User: The target is DNA-binding protein HU-beta from Cereibacter.

Target sequence: MTRLNKSDLVSTVAEKVGVSRLAVQTVLDEAVEQIANAVRCGDSITLTGFGSFKPRHRPARTGRNPRTGEAVAIPASTSIGFTPSRRGGV

Starting minibinder: PPDDSDEEKIFAVLAAWILINLIEEGLESGKIDKKKMKSLAESTKNMLKENGLDELAKMIDEVMKKLD

Model: Nothing here is measured in a lab: structures and outcomes alike are computed predictions.

User: Tag the binder variant with Asp3 to Ser, Val13 to Ala and Val63 to Ile: better, worse or tie.

Model: A predicted tie, so the starting design remains the parent, the design being edited. The smaller Ala13 keeps target Phe53 and Phe82 but loses Phe50. Binder positions 3 and 63 make little or no contact either way.

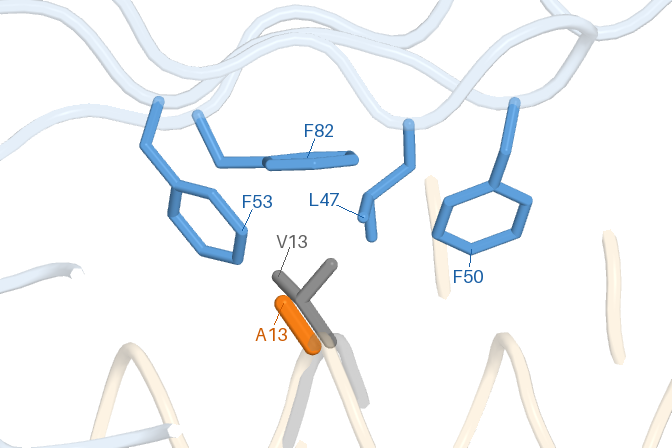
Val13 to Ala, with the old side chain gray, the new one orange, and target Leu47, Phe50, Phe53 and Phe82 blue. Dashes in these pictures mark polar contacts in a single prediction; the text counts only contacts that most of the models share.

User: How does the variant with Glu7 to Lys, Glu8 to Asn and Ser43 to Lys compare with the parent?

Model: Its predicted affinity is about equal, and the parent stays. Reversing the charge at position 7 moves its salt bridge from target Arg40 to Glu33, while binder Asp6 also loses its bridge to Arg40. Position 43 trades target Asn5 for Leu4 and a bridge to Asp8, and position 8 stays unengaged. Gains and losses may cancel.

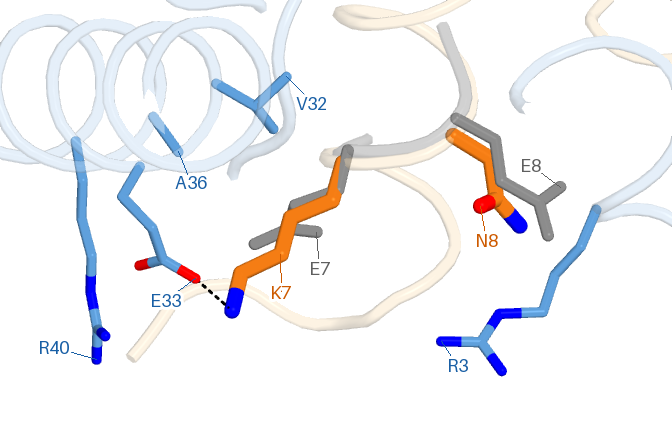
Glu7 to Lys and Glu8 to Asn, with target Arg3, Val32, Glu33 and Arg40.

User: Do Lys9 to Phe, Ala16 to Val and Leu40 to Tyr improve or spoil binding?

Model: They are predicted to spoil it. Phe9 lies against target Gly81 and Phe82 but gives up lysine's hydrogen bond to the Ile80 backbone. Val16 meets target Phe50, and Tyr40 keeps leucine's partners. Binder Glu55 and Leu56 lose target Pro84, so the added bulk may shift the fit.

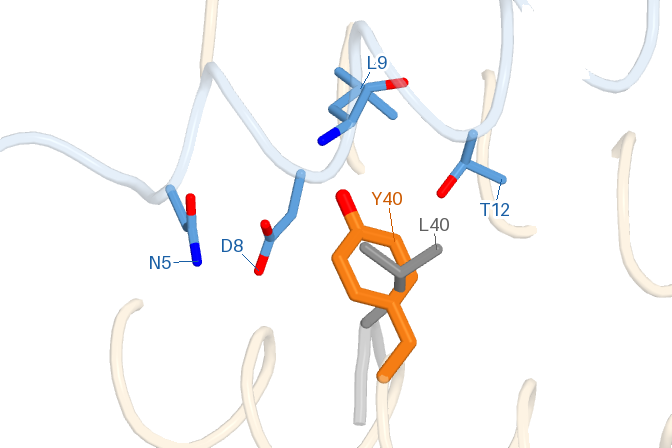
Leu40 to Tyr, with target Asn5, Asp8, Leu9 and Thr12.

User: Tell me what Phe11 to Tyr and Leu53 to Met do to affinity.

Model: They leave predicted affinity about unchanged and are not kept. Tyr11, still aromatic, retains target Val32 but loses Lys6. Met53 gives up only a glancing contact with target Phe82.

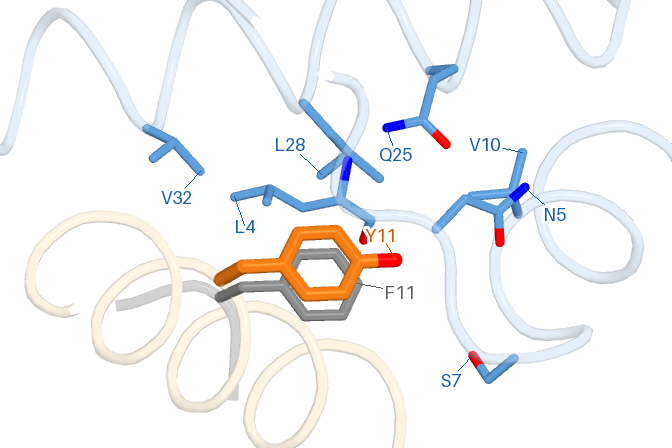
Phe11 to Tyr, with target Leu4, Asn5, Leu28 and Val32.

User: I need a binder at least as good as the parent. Does Ser43 to Lys with Met47 to Leu clear that bar?

Model: Yes, it surpasses it in the predictions and becomes the parent. Ser43 touches target Asn5, whereas Lys43 runs along Thr2, Arg3 and Leu4, with a backbone-to-backbone hydrogen bond to Leu4 and a salt bridge to Asp8. Binder Leu47 rests on target Arg3 and Leu4, where methionine has no lasting contact. Together they appear to secure the target's N-terminal loop.

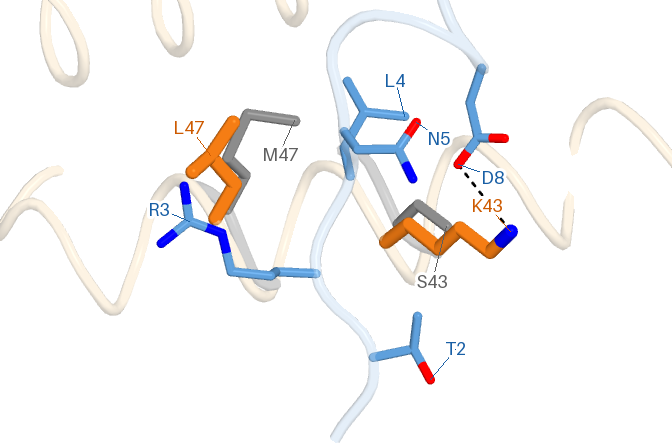
Ser43 to Lys and Met47 to Leu, with target Thr2, Arg3, Leu4 and Asp8.

User: Better, worse or tie for Met37 to His and Thr44 to Val?

Model: Predicted worse. His37 loses a faint contact with target Thr12. Val44 gains a backbone hydrogen bond to target Asn5, but binder Lys43 loses its own to target Leu4, and binder Asn46 and Leu47 leave target Arg3. The hold on the loop seems disturbed.

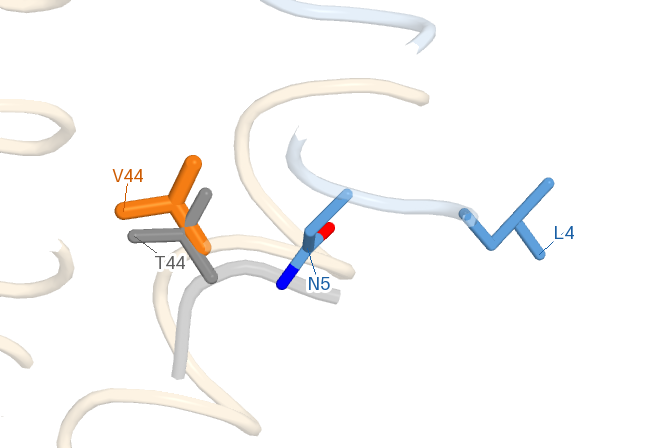
Thr44 to Val, with target Leu4 and Asn5.

User: How does Val13 to Ala with Leu47 to Met measure up?

Model: Its predicted affinity falls short of the parent's. Ala13 and binder Ile20 both lose target Phe50, while Met47 keeps target Leu4 but loses Arg3. Ala13 also appears in an earlier tie, which points toward position 47 without proving it.

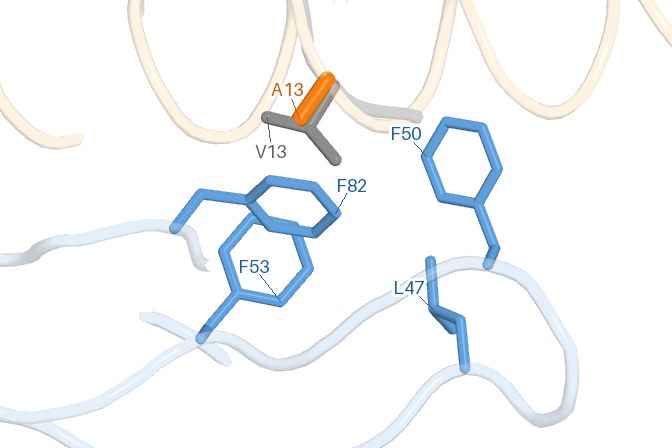
Val13 to Ala, with target Phe50, Phe53 and Phe82.

User: Do Glu25 to Arg and Glu55 to Asp tend to help or hurt binding?

Model: Neither, by prediction, so the parent stands. Arg25 drops a marginal contact with target Lys16, and the shorter Asp55 only grazes target Pro84, which glutamate lies against. Neither contact seems decisive.

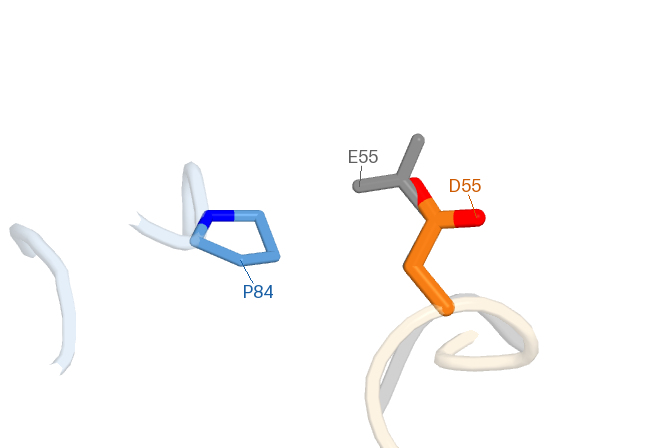
Glu55 to Asp, with target Pro84.

User: What do Glu8 to Thr, Leu22 to Trp and Leu56 to Ile do to affinity?

Model: They lower predicted affinity. Thr8 cannot make the salt bridge that this parent's Glu8 forms with target Arg3. Ile56, branching nearer the backbone, keeps target Phe82 but loses Phe50 and Pro84. Trp22 adds target Thr12 alongside Lys16, apparently without compensating.

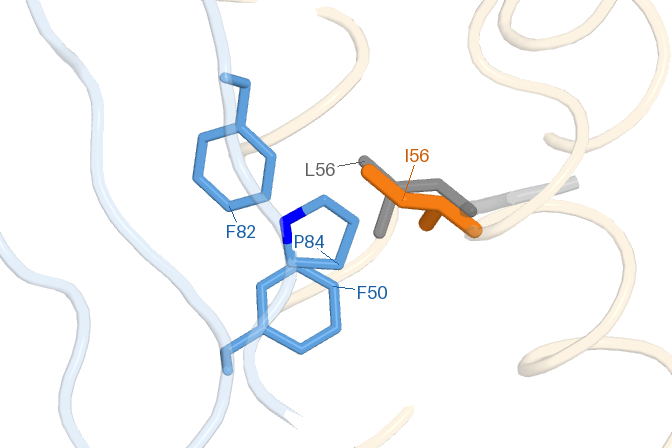
Leu56 to Ile, with target Phe50, Phe82 and Pro84.

User: Is a variant with Glu7 to Lys, Lys43 to Tyr and Leu47 to Val at least as good as the parent?

Model: No, it is predicted to fall short. Uncharged Tyr43 loses the bridge to target Asp8 and the backbone bond to Leu4, and the shorter Val47 no longer reaches the loop. Lys7 again swaps target Arg40 for Glu33. A looser loop is a plausible cause.

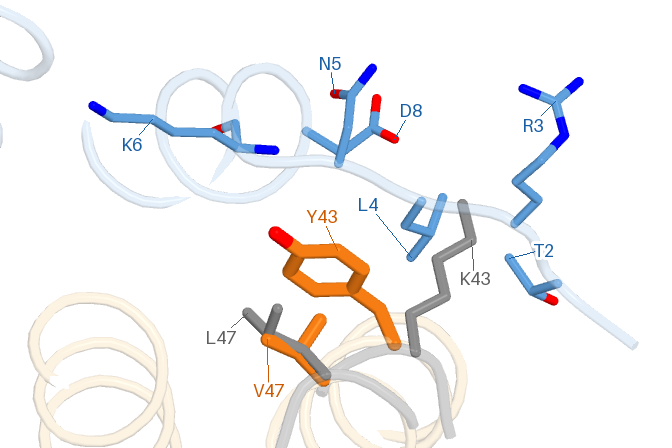
Lys43 to Tyr and Leu47 to Val, with target Arg3, Leu4, Asn5 and Asp8.

User: Tag Ile10 to Lys, Ile18 to Met and Leu47 to Gln as better, worse or tie.

Model: Far worse in the predictions, with no reliable placement from which to read new contacts. In the parent, Ile10 nestles among target Val32, Ile35, Ala36, Phe53 and Ile80, where burying a charge is probably costly. The other edits may contribute by disturbing contacts with target Leu9, Arg3 and Leu4.

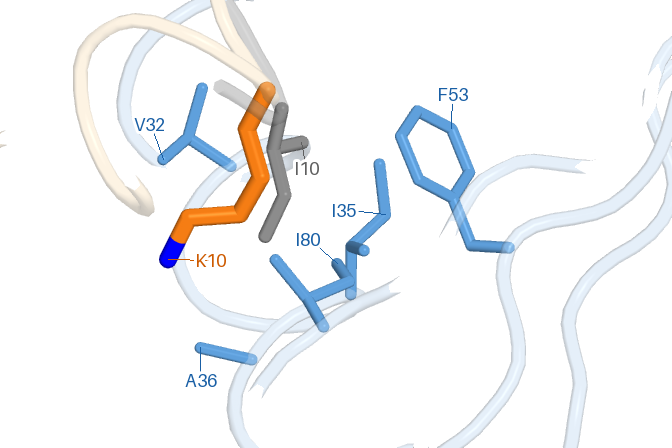
Ile10 to Lys, with target Val32, Ile35, Ala36, Phe53 and Ile80.

User: How do Asp6 to Pro, Val13 to Asn and Leu14 to Asn compare with the parent?

Model: Predicted binding falls far short, and how the chains meet is uncertain. The parent's Val13 and Leu14 cover target Ile35, Leu47, Phe50, Phe53 and Phe82, an oily surface ill suited to polar asparagine. Proline cannot replace Asp6's bridge to target Arg40 and may strain the binder's first helix.

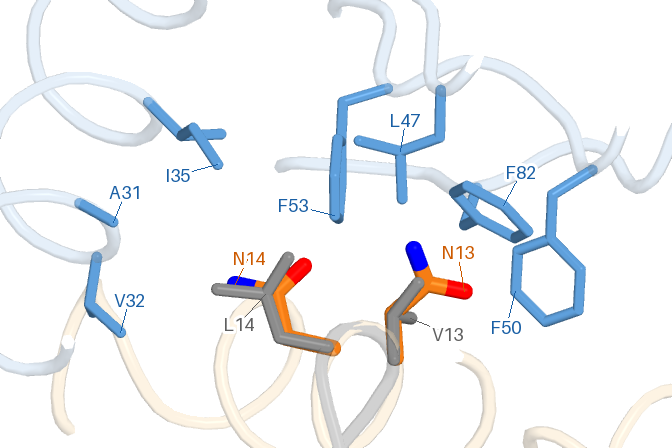
Val13 to Asn and Leu14 to Asn, overlaid on the parent's pose, with target Ile35, Leu47, Phe50, Phe53 and Phe82.

User: Do Leu22 to Ile, Lys36 to Arg and Asp68 to Asn improve or spoil binding?

Model: They are predicted to improve it, and all three pass into the new parent. Ile22 still touches target Lys16, Arg36 preserves the bridge to target Glu15, and position 68 stays off the interface. These contacts don't explain the gain.

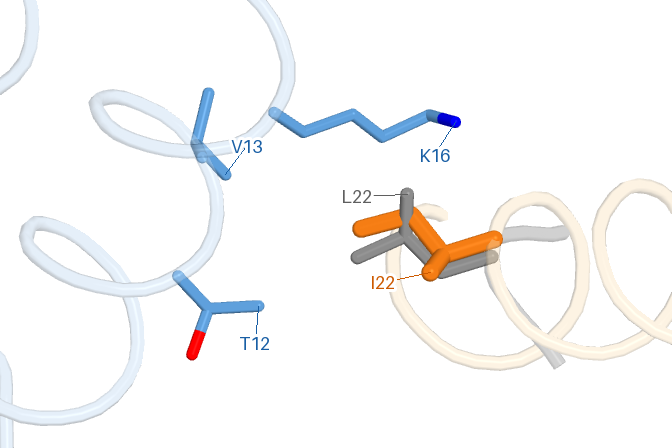
Leu22 to Ile, with target Thr12, Val13 and Lys16.

User: Tell me how Asp4 to Glu, Leu19 to Met and Met59 to Arg affect affinity.

Model: Computed affinity stays about the same, and the parent is retained. Arg59 replaces packing against target Phe50 with hydrogen bonds to the backbones of Phe50 and Ser85, perhaps an even trade. Met19 merely brushes target Leu9, and position 4 remains free.

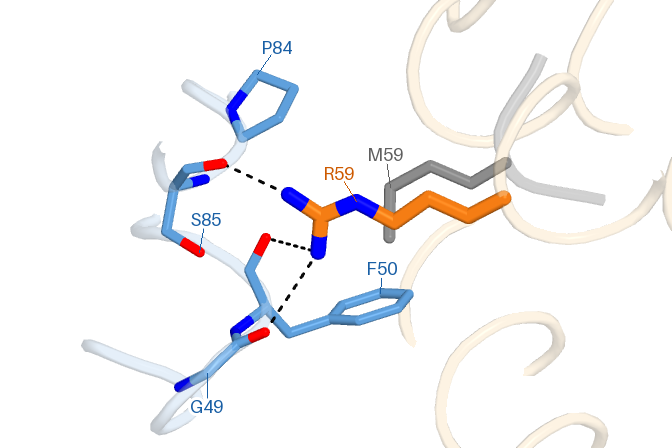
Met59 to Arg, with target Gly49, Phe50, Pro84 and Ser85.

User: Does Phe11 to Ile with Leu40 to His at least match the parent?

Model: No, predicted binding is far weaker. The parent's Phe11 spans target Leu4, Asn5, Lys6, Leu9 and Leu28, whereas Ile11 reaches only Lys6. His40 keeps target Thr12 and adds Leu4. The bridges from binder Glu7 and Lys43 to target Arg40 and Asp8 also disappear. Losing the ring likely matters, though neither edit is tested alone.

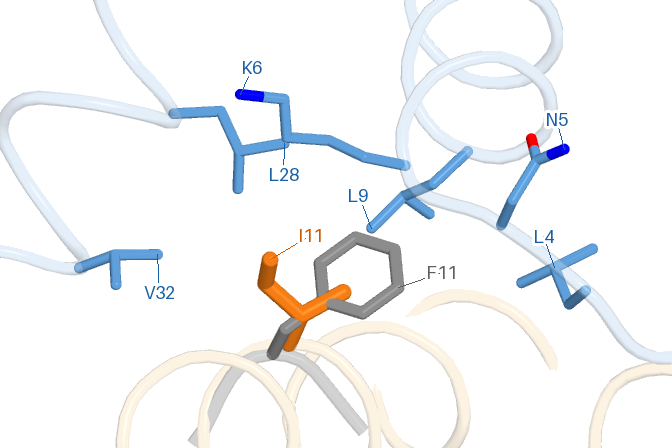
Phe11 to Ile, with target Leu4, Asn5, Lys6, Leu9 and Leu28.

User: And Asp3 to Glu, Leu47 to Ala and Lys65 to Gly: better, worse or tie?

Model: Worse, as modelled. Ala47 loses target Arg3 and scarcely reaches Leu4, while binder Phe11 slips from target Asn5 and Leu28. Positions 3 and 65 have little or no contact, although glycine could loosen the binder's third helix.

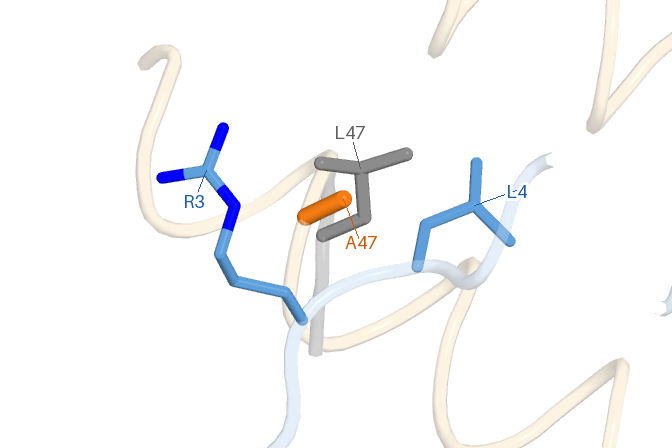
Leu47 to Ala, with target Arg3 and Leu4.

User: Which design is best overall, and what does this target want?

Model: The best predicted design adds Leu22 to Ile, Lys36 to Arg, Ser43 to Lys, Met47 to Leu and Asp68 to Asn to the start: PPDDSDEEKIFAVLAAWILINIIEEGLESGKIDKKRMKSLAEKTKNLLKENGLDELAKMIDEVMKKLN

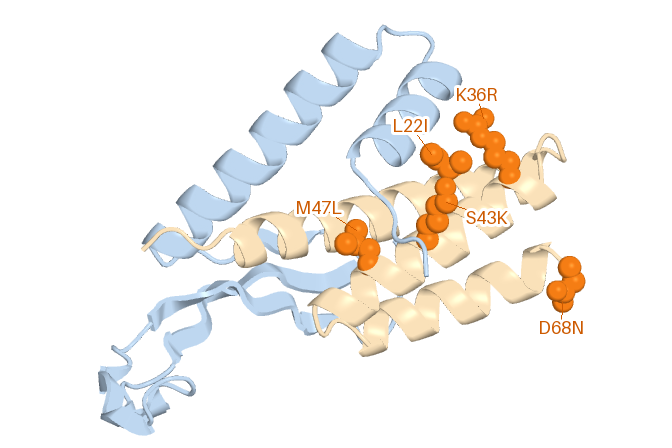
The final complex, with the target pale blue, the binder pale orange and side chains that differ from the start as orange spheres.

The predictions favor a hydrophobic face on the binder's first helix: Ile10, Val13, Leu14 and Trp17 against the target's phenylalanine-rich surface, backed by Leu56, plus an aromatic ring at position 11. On the second helix, they favor a long, positive Lys43 and a nonpolar Leu47 holding the target's N-terminal loop. Around these, binder Asp6 and Glu7 pair with target Arg40, binder Glu8 with target Arg3, and binder Arg36 with target Glu15.

Because the edits come in groups, individual roles are inferred. With that caution, the predictions favor avoiding polar or charged side chains at binder positions 10, 13 and 14, loss of the ring at 11, and replacement of leucine at 40, 47 or 56.